A tyrosine on a strand of the target, a DUF4176 domain-containing protein from Eubacteriales, offers a binder two things: a ring to pack against and a backbone to pair with. Our starting nanobody uses both.

Target: MEKVEFLPLGSIVVINGGVKKYMIIARGLNVNLGNKQVFFDYGACRYPEGMEGDQVMYFQHEDIAKIIFNGFNDEDNEMMIKNINNQLSVTKLERANVKELKAEMEVSNG

Starting binder: DVQLVESGGGLVQPGGSLRLSCAASGFTFSNYDMGWFRQAPGKEREFIGAINDDTGTTYYADSEQGRFTISRDNSKNTLYLQMNSLRPEDTAVYYCAKARFLIAGVVYPGNFAYWGQGTLVTVSS

Structure prediction before any mutation:
């Protein structure tokens, strides 16, 4: 399984198609989308607001349009990234694909 | 606490137009995807469409393409539904809804969890 080059927590990014800034606060997430459970590389809150209630944006590394700021990187971060990539190599969950989710949504709304 | 209050419903003749409003409070309106649903008598609640919080991109159910337009005014914390060429089949209670969380580039109807009380639209001669 191909490894993800995870950004550090606290990294600030802009997502493809948008202009809002998001700060990465979580990595390697299993998310329930009703009829299935899927894996996301990142969960982020709005920058500079931070967490407000259930305000979380889920996305994959390839959904990032621009990296504004790289967060703090140390040995603990590198070990955590290794652990997440090990989880990816053994999980049965599919990594969510935004294009496939969009197509699935359009059909189900028919 | 999340509150959504729909208004603008009423009696309209076939072929007519209505503009529904949804006043939102208790959350940062500009940070959430918002959507419209409706429920006709004796039927399941159905998705009409939604609007993304960042891009402003709108998404519509295939059955409603071209007649309905969703917009938002973040300065007024208000969501709108413009309905044109109304038909008797559009008779329903219309609900405003707020998304639970966000997924990049996707508006997912199953992700809407907070609902208003609804506003009745009746399309009849």
């Amino acid at each position: 399984m191909e490894k993800v080059e995870f950004l550090p927590l606290g990294s600030i990014v802009v997502i493809n198609g948008g202009v809002k800034k998001y700060m990465i606060i979580a990595r390697g997430l299993n998310v329930n989308l009703g009829n299935k459970q899927v894996f996301f590389d990142y969960g982020a809150c709005r920058y500079p607001e931070g967490m407000e209630g259930d305000q979380v944006m889920y996305f994959q590394h390839e959904d990032i349009a621009k990296i504004i700021f790289n967060g703090f990187n140390d040995e603990d971060n590198e070990m955590m990234i290794k652990n997440i990539n090990n989880q990816l190599s053994v999980t049965k969950l599919e990594r969510a694909n935004v294009k496939e989710l969009k197509a699935e949504m359009e059909v189900s709304n028919g | 606490d999340v509150q959504l209050v729909e208004s603008g419903g009423g009696l309209v003749q076939p072929g007519g137009s209505l503009r529904l409003s949804c006043a939102a409070s208790g959350f940062t309106f500009s940070n959430y995807d918002m959507g419209w649903f409706r429920q006709a008598p004796g039927k399941e609640r159905e998705f009409i469409g939604a609007i993304n919080d960042d891009t402003g991109t709108t998404y519509y159910a295939d059955s409603e393409q071209g007649r309905f337009t969703i917009s938002r005014d973040n300065s007024k914390n208000t969501l709108y539904l413009q309905m044109n060429s109304l038909r008797p089949e559009d008779t329903a209670v219309y609900y405003c809804a707020k998304a639970r969380f966000l997924i990049a580039g996707v508006v997912y109807p199953g992700n809407f969890a907070y609902w208003g009380q609804g506003t009745l639209v009746t399309v009849s001669s």

Every structure and every shift in binding here comes from computation, not experiment. Numbering runs sequentially along each chain, and residues belong to the binder unless marked as the target's.

The tyrosine is target Y58. CDR3 lies along its strand and reaches a nearby helix, while CDR1 and CDR2 gather around target K20. Each design is compared with the reference, the best design so far.

## Design 1

Q: P109 in CDR3 rests against target M105. Could you tell me whether P109→R improves predicted affinity?

A: Yes, predicted affinity improves, and this becomes the reference. Arginine reaches target V107 and hydrogen-bonds to the backbone of target S108, while Y108 gains a bond to the backbone of target G34. Longer reach or a freer loop may be responsible.

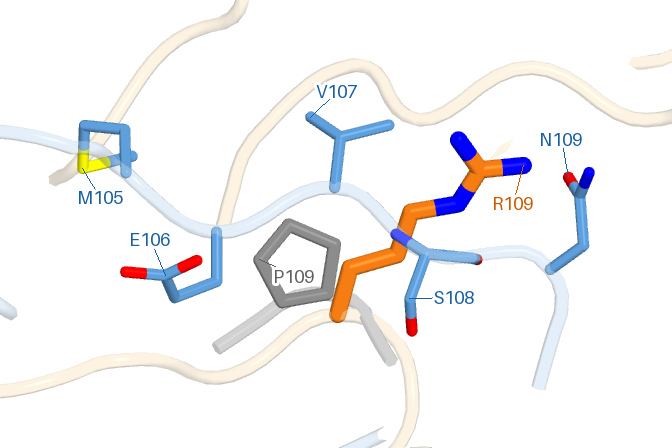
P109→R beside target M105, V107 and S108, with the old side chain gray, the new one orange and the target's residues blue. Throughout, dashed lines are the polar contacts of just the one model drawn; the text follows the consensus of the predictions, so the two can differ.

## Design 2

Q: Y32 touches target E52 and Q55, L102 pairs backbones with target V56 and Y58, and V106 meets target L101 and K102. Does Y32→R/L102→V/V106→A help or hurt?

A: It hurts predicted binding, and no reliable pose emerges. Trimming two hydrophobic side chains may loosen CDR3, but the three mutations cannot be separated.

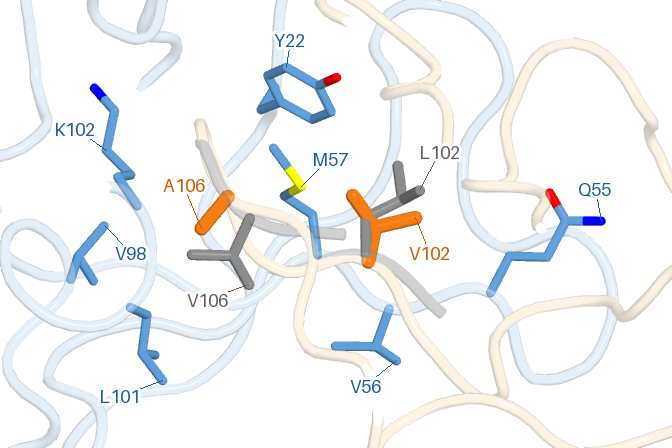
L102→V/V106→A near target V56, M57, L101 and K102.

## Design 3

Q: Y59 grazes target K102, A104 sits against target Y58, F59 and D63, and Y108 contacts target L33 and G34. Does Y59→L/A104→Q/Y108→K weaken the interaction?

A: Yes, it weakens the modelled interaction, leaving the binder's placement uncertain. Crowding at 104 and losing the ring at 108 are both plausible causes.

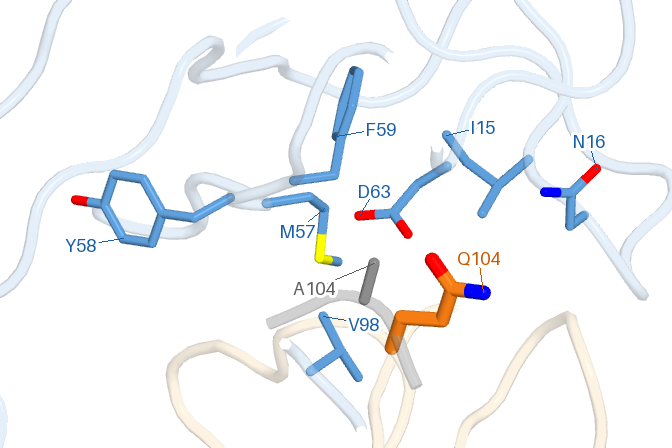
A104→Q near target Y58, F59 and D63.

## Design 4

Q: A104 pairs backbones with target Y58 and leans on target F59 and D63, whereas N52 and A113 make no lasting contact. Does N52→D/A104→G/A113→G outperform the reference?

A: Yes, it is predicted to outperform, and all three mutations carry forward. G104 keeps the backbone bond and gives up the packing. R100 now bonds to the backbone of target N32, F101 reaches target V31, and Y108 reaches target L101, although CDR1 loses some contacts. The glycines may let CDR3 settle differently, but no single mutation can take the credit.

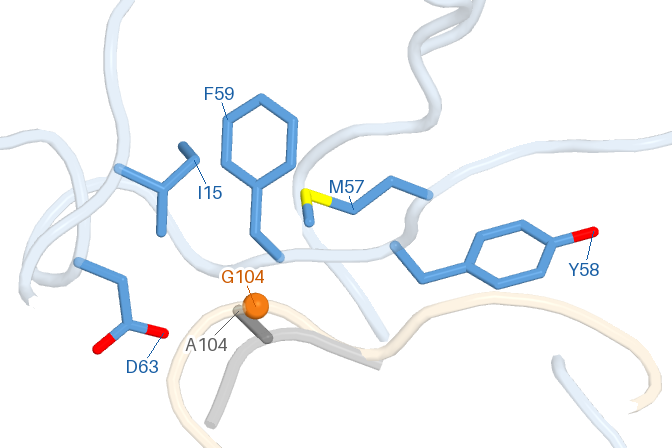
A104→G beside target Y58, F59 and D63.

## Design 5

Q: G104 pairs with target Y58, and V106 nestles among target V98, L101 and K102. Is G104→V/V106→L affinity-enhancing, affinity-reducing or neutral?

A: Strongly affinity-reducing in the prediction, with no dependable pose. Both mutations add bulk, perhaps more than the strand and helix can accommodate.

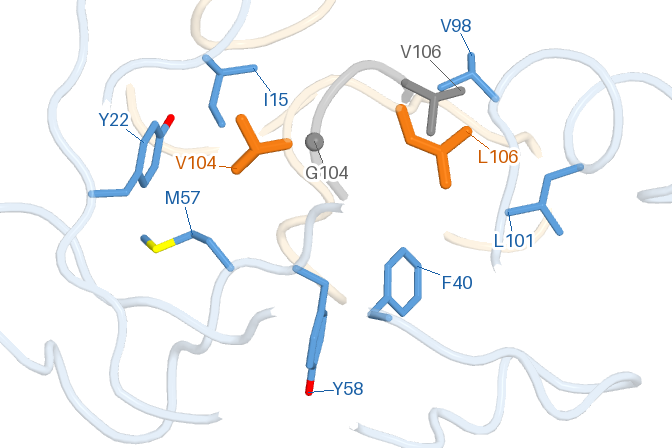
G104→V/V106→L near target Y58, V98 and L101.

## Design 6

Q: D54 in CDR2 bonds to the backbone of target V19 and K20, and F101 lies against target V31, L33 and Y58. Can you say whether D54→Y/F101→H improves affinity?

A: No, computed affinity drops. Y54 spreads onto target I15, Y22 and M57, but H101 leaves target L33, and T28, S30 and R100 lose hydrogen bonds. Histidine probably suits this hydrophobic patch less well, and tyrosine may displace its neighbours.

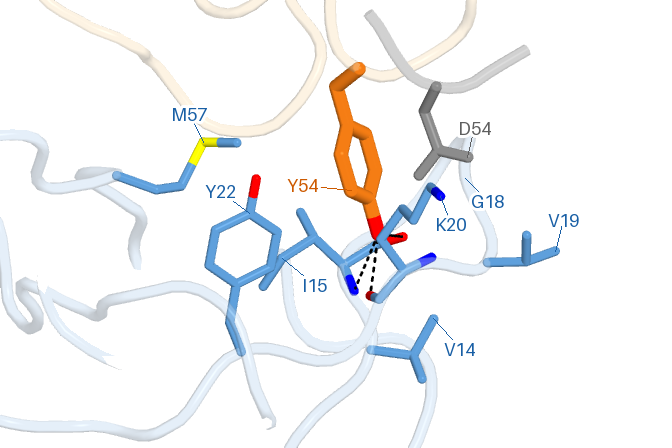
D54→Y among target I15, V19, K20, Y22 and M57.

## Design 7

Q: Y32 rests on target Q55, Y59 now meets target E106, and R109 contacts target E104 and M105. Does Y32→S/Y59→N/R109→K help or hurt?

A: It helps predicted binding, and all three enter the reference. S32 hydrogen-bonds to target Q55, N59 only brushes target M105, and K109 preserves arginine's contacts. A small polar partner may suit that glutamine, though its effect is not isolated.

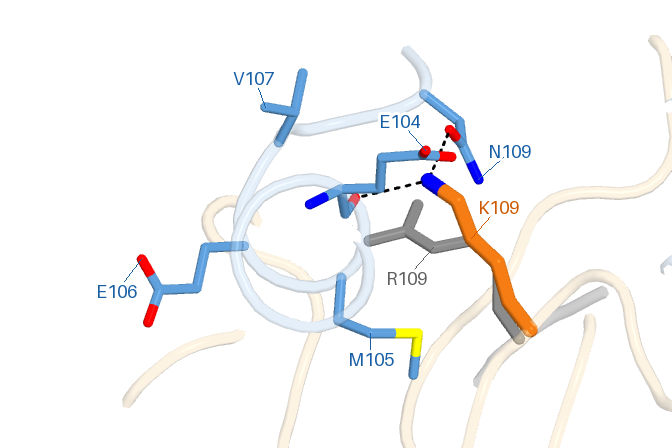
R109→K beside target E104 and M105.

## Design 8

Q: G110 lies just within reach of target L33 and G34. Does G110→E weaken the interaction?

A: Yes, the predicted interaction weakens. Glutamate presses against both residues, but hydrogen bonds from S32, D53 and R100 disappear. Making room for it may shift the binder.

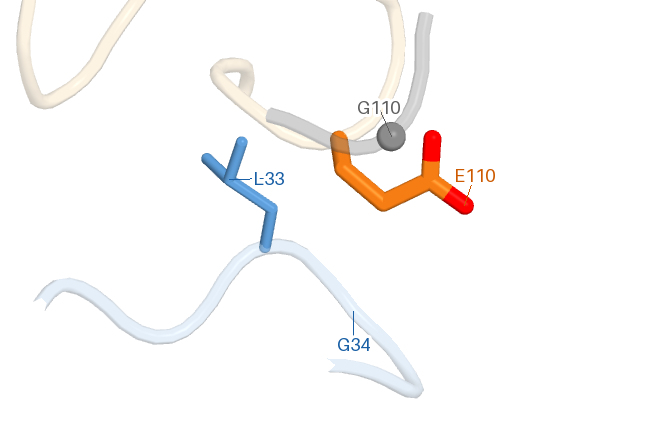
G110→E beside target L33 and G34.

## Design 9

Q: N31 hydrogen-bonds to target K20, R46 and E52, G104 pairs with target Y58, and V107 skims target M105. Does N31→K/G104→Y/V107→R outperform the reference?

A: No, it is predicted to underperform badly, and no trustworthy pose is found. A ring at 104 could obstruct strand pairing, while K31 would bring positive charge toward two basic target residues.

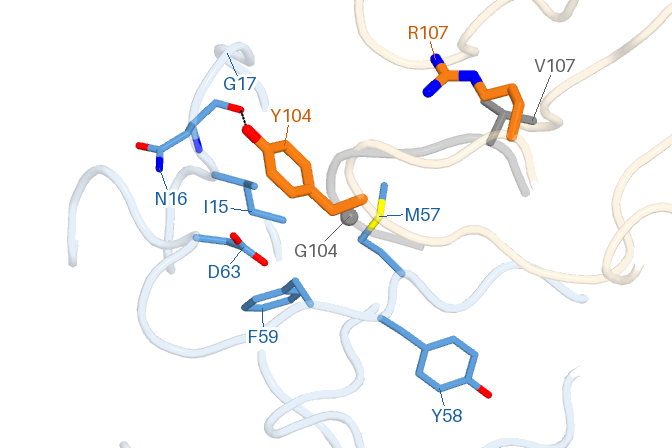
G104→Y/V107→R with target M57, Y58, F59 and D63.

## Design 10

Q: D54 holds the backbone of target V19 and K20, K98 grazes target Q55, and R100 bonds to the backbone of target N32. Would you class D54→Y/K98→L/R100→L as enhancing, reducing or neutral?

A: Reducing, with a large fall in computed affinity. Y54 again touches more surface, but L100 loses arginine's bond, and S30 and D53 lose backbone bonds to target K20. Extra packing apparently fails to repay the lost polar contacts.

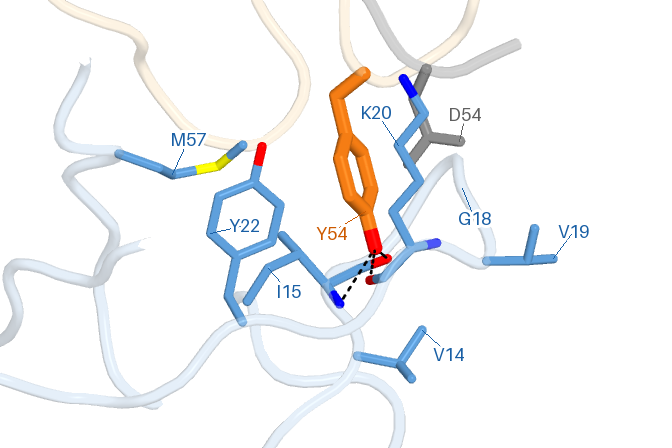
D54→Y near target I15, G18, K20 and Y22.

## Design 11

Q: V106 sits against V98, L101 and K102 of the target helix. Would you tell me whether V106→D improves affinity?

A: No, predicted affinity drops sharply. Aspartate forms a salt bridge with target K102 but abandons target V98 and L101. This lone mutation suggests that hydrophobic packing is worth more here than a charge pair.

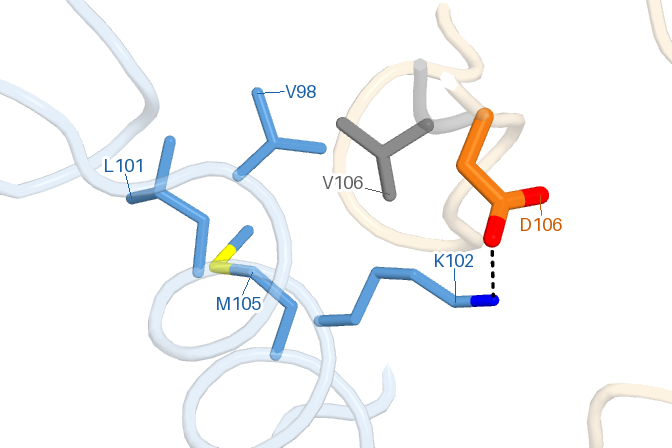
V106→D beside target V98, L101 and K102.

## Design 12

Q: N59 brushes target M105, K98 brushes target Q55, and G105 lightly touches target I15, N16, V98 and K102. Does N59→Y/K98→Q/G105→R help or hurt?

A: It hurts predicted binding greatly. R105 lies along target I15 through G18, while the other two remain peripheral. The contacts do not explain the loss, though the loop may need glycine's flexibility.

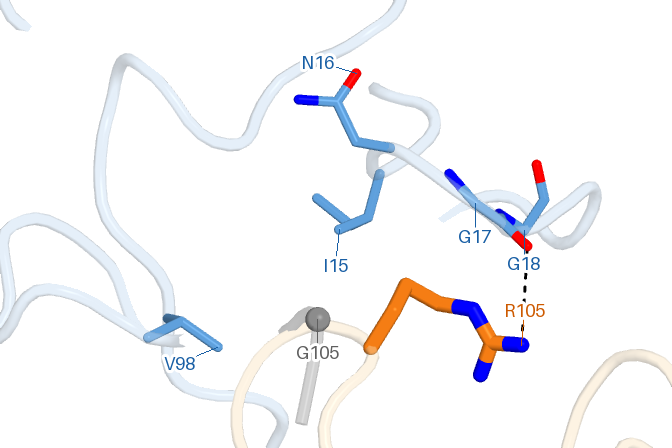
G105→R near target I15, N16, G17 and G18.

## Design 13

Q: S32 bonds to target Q55, K109 contacts target E104 and M105, and G113 has no steady partner. Does S32→Y/K109→P/G113→A, which restores three starting residues, weaken the interaction?

A: Yes, the computed interaction is far weaker. Y32 and P109 still touch the target, but their positions lose the hydrogen bonds to target Q55 and the backbone of target E104. Proline, which cannot donate such a bond, may also stiffen the loop.

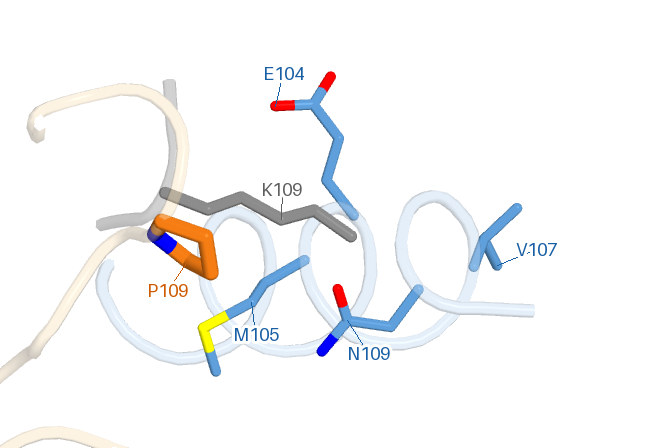
K109→P beside target E104 and M105.

## Design 14

Q: N59 scarcely reaches target M105, and G110 skims target L33 and G34. Does N59→Y/G110→E outperform the reference?

A: Yes, it outperforms in the prediction and becomes the reference. E110 now meets target N35, Y108 bonds to that same asparagine, and R100 bonds to the backbone of target L33. Since G110→E alone fares worse, its effect seems to depend on Y59. That tyrosine has no steady target contact, so how it contributes is unclear.

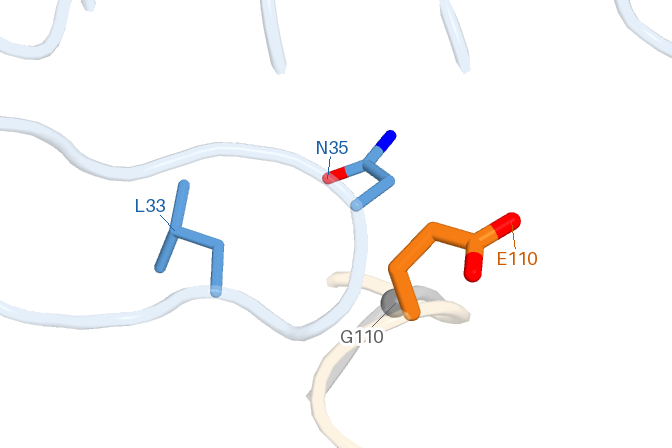
G110→E beside target L33 and N35.

## Design 15

Q: S32 bonds to target Q55, and K109 now simply rests on target M105. Is S32→Y/K109→P affinity-enhancing, affinity-reducing or neutral?

A: Strongly affinity-reducing, as modelled. Y32 trades the hydrogen bond for packing, P109 still meets target M105, and N31 and D53 lose bonds to target K20 and Y22, respectively. The pair is therefore costly even with G113 retained, perhaps because it disturbs this polar network.

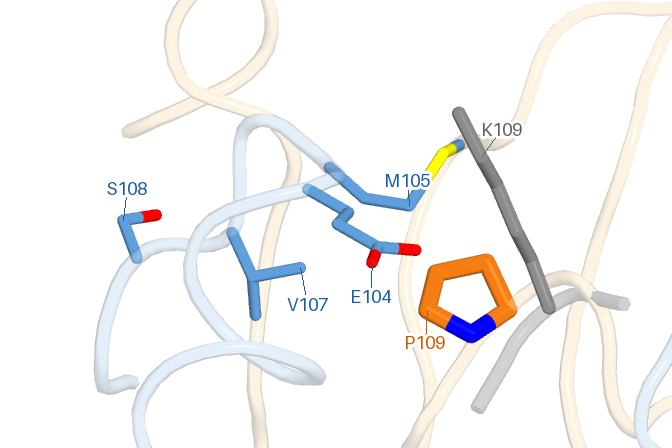
K109→P near target E104, M105 and V107.

## Design 16

Q: F101 covers target V31, L33 and Y58, G105 lies near target I15 and N16, and V106 meets target V98, L101 and K102. Could you say whether F101→M/G105→K/V106→L improves affinity?

A: No, predicted affinity falls steeply. M101 retains only target Y58, L106 loses target L101, and K105 touches target G17. Methionine and leucine are still hydrophobic, so shape may matter too, although K105 could share the blame.

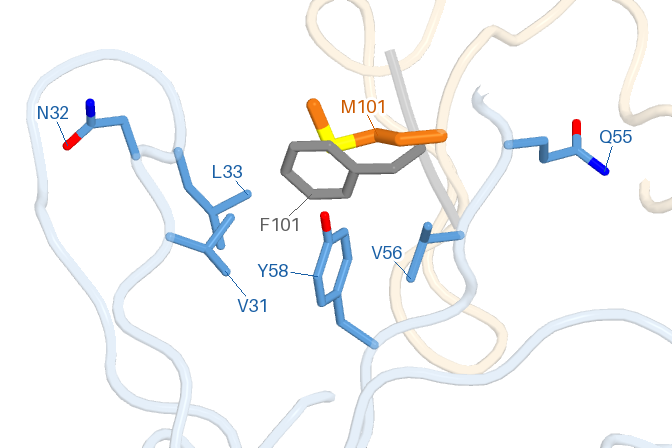
F101→M among target V31, L33 and Y58.

## What the target wants

Design 14 is the best overall, with predicted binding far better than the start. It carries Y32→S/N52→D/A104→G/P109→K/G110→E/A113→G.

Final binder: DVQLVESGGGLVQPGGSLRLSCAASGFTFSNSDMGWFRQAPGKEREFIGAIDDDTGTTYYADSEQGRFTISRDNSKNTLYLQMNSLRPEDTAVYYCAKARFLIGGVVYKENFGYWGQGTLVTVSS

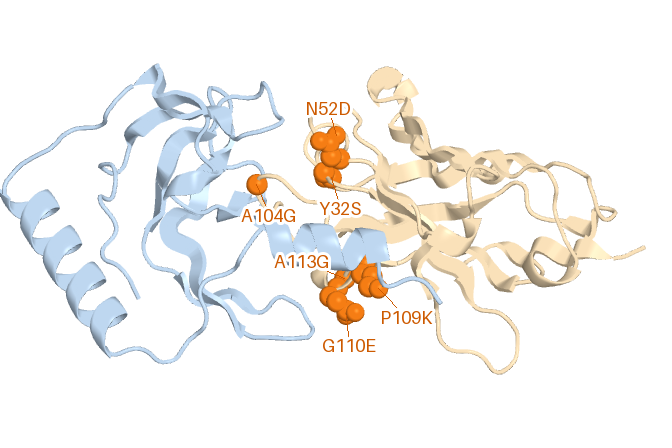
The final complex, with the target pale blue, the binder pale orange and side chains that differ from the start as orange spheres.

The predictions favor a CDR3 that pairs its backbone with target V56 and Y58 through L102 and G104. Around that pairing they favor well-fitted hydrophobic groups: F101 against target V31, L33 and Y58, I103 against target F40, and V106 and Y108 against the helix.

Elsewhere they favor polar partners: N31, D53 and D54 around target K20, a small serine at 32 facing target Q55, and R100 bonding to target backbone. Position 109 does better with a long, basic side chain than with proline, while E110 is favored only alongside Y59.

They disfavor aspartate at 106 most clearly. Designs with bulk at 104 or 105, tyrosine at 54, or a replacement for F101 also fare worse, though those lessons come from combined mutations and are less certain.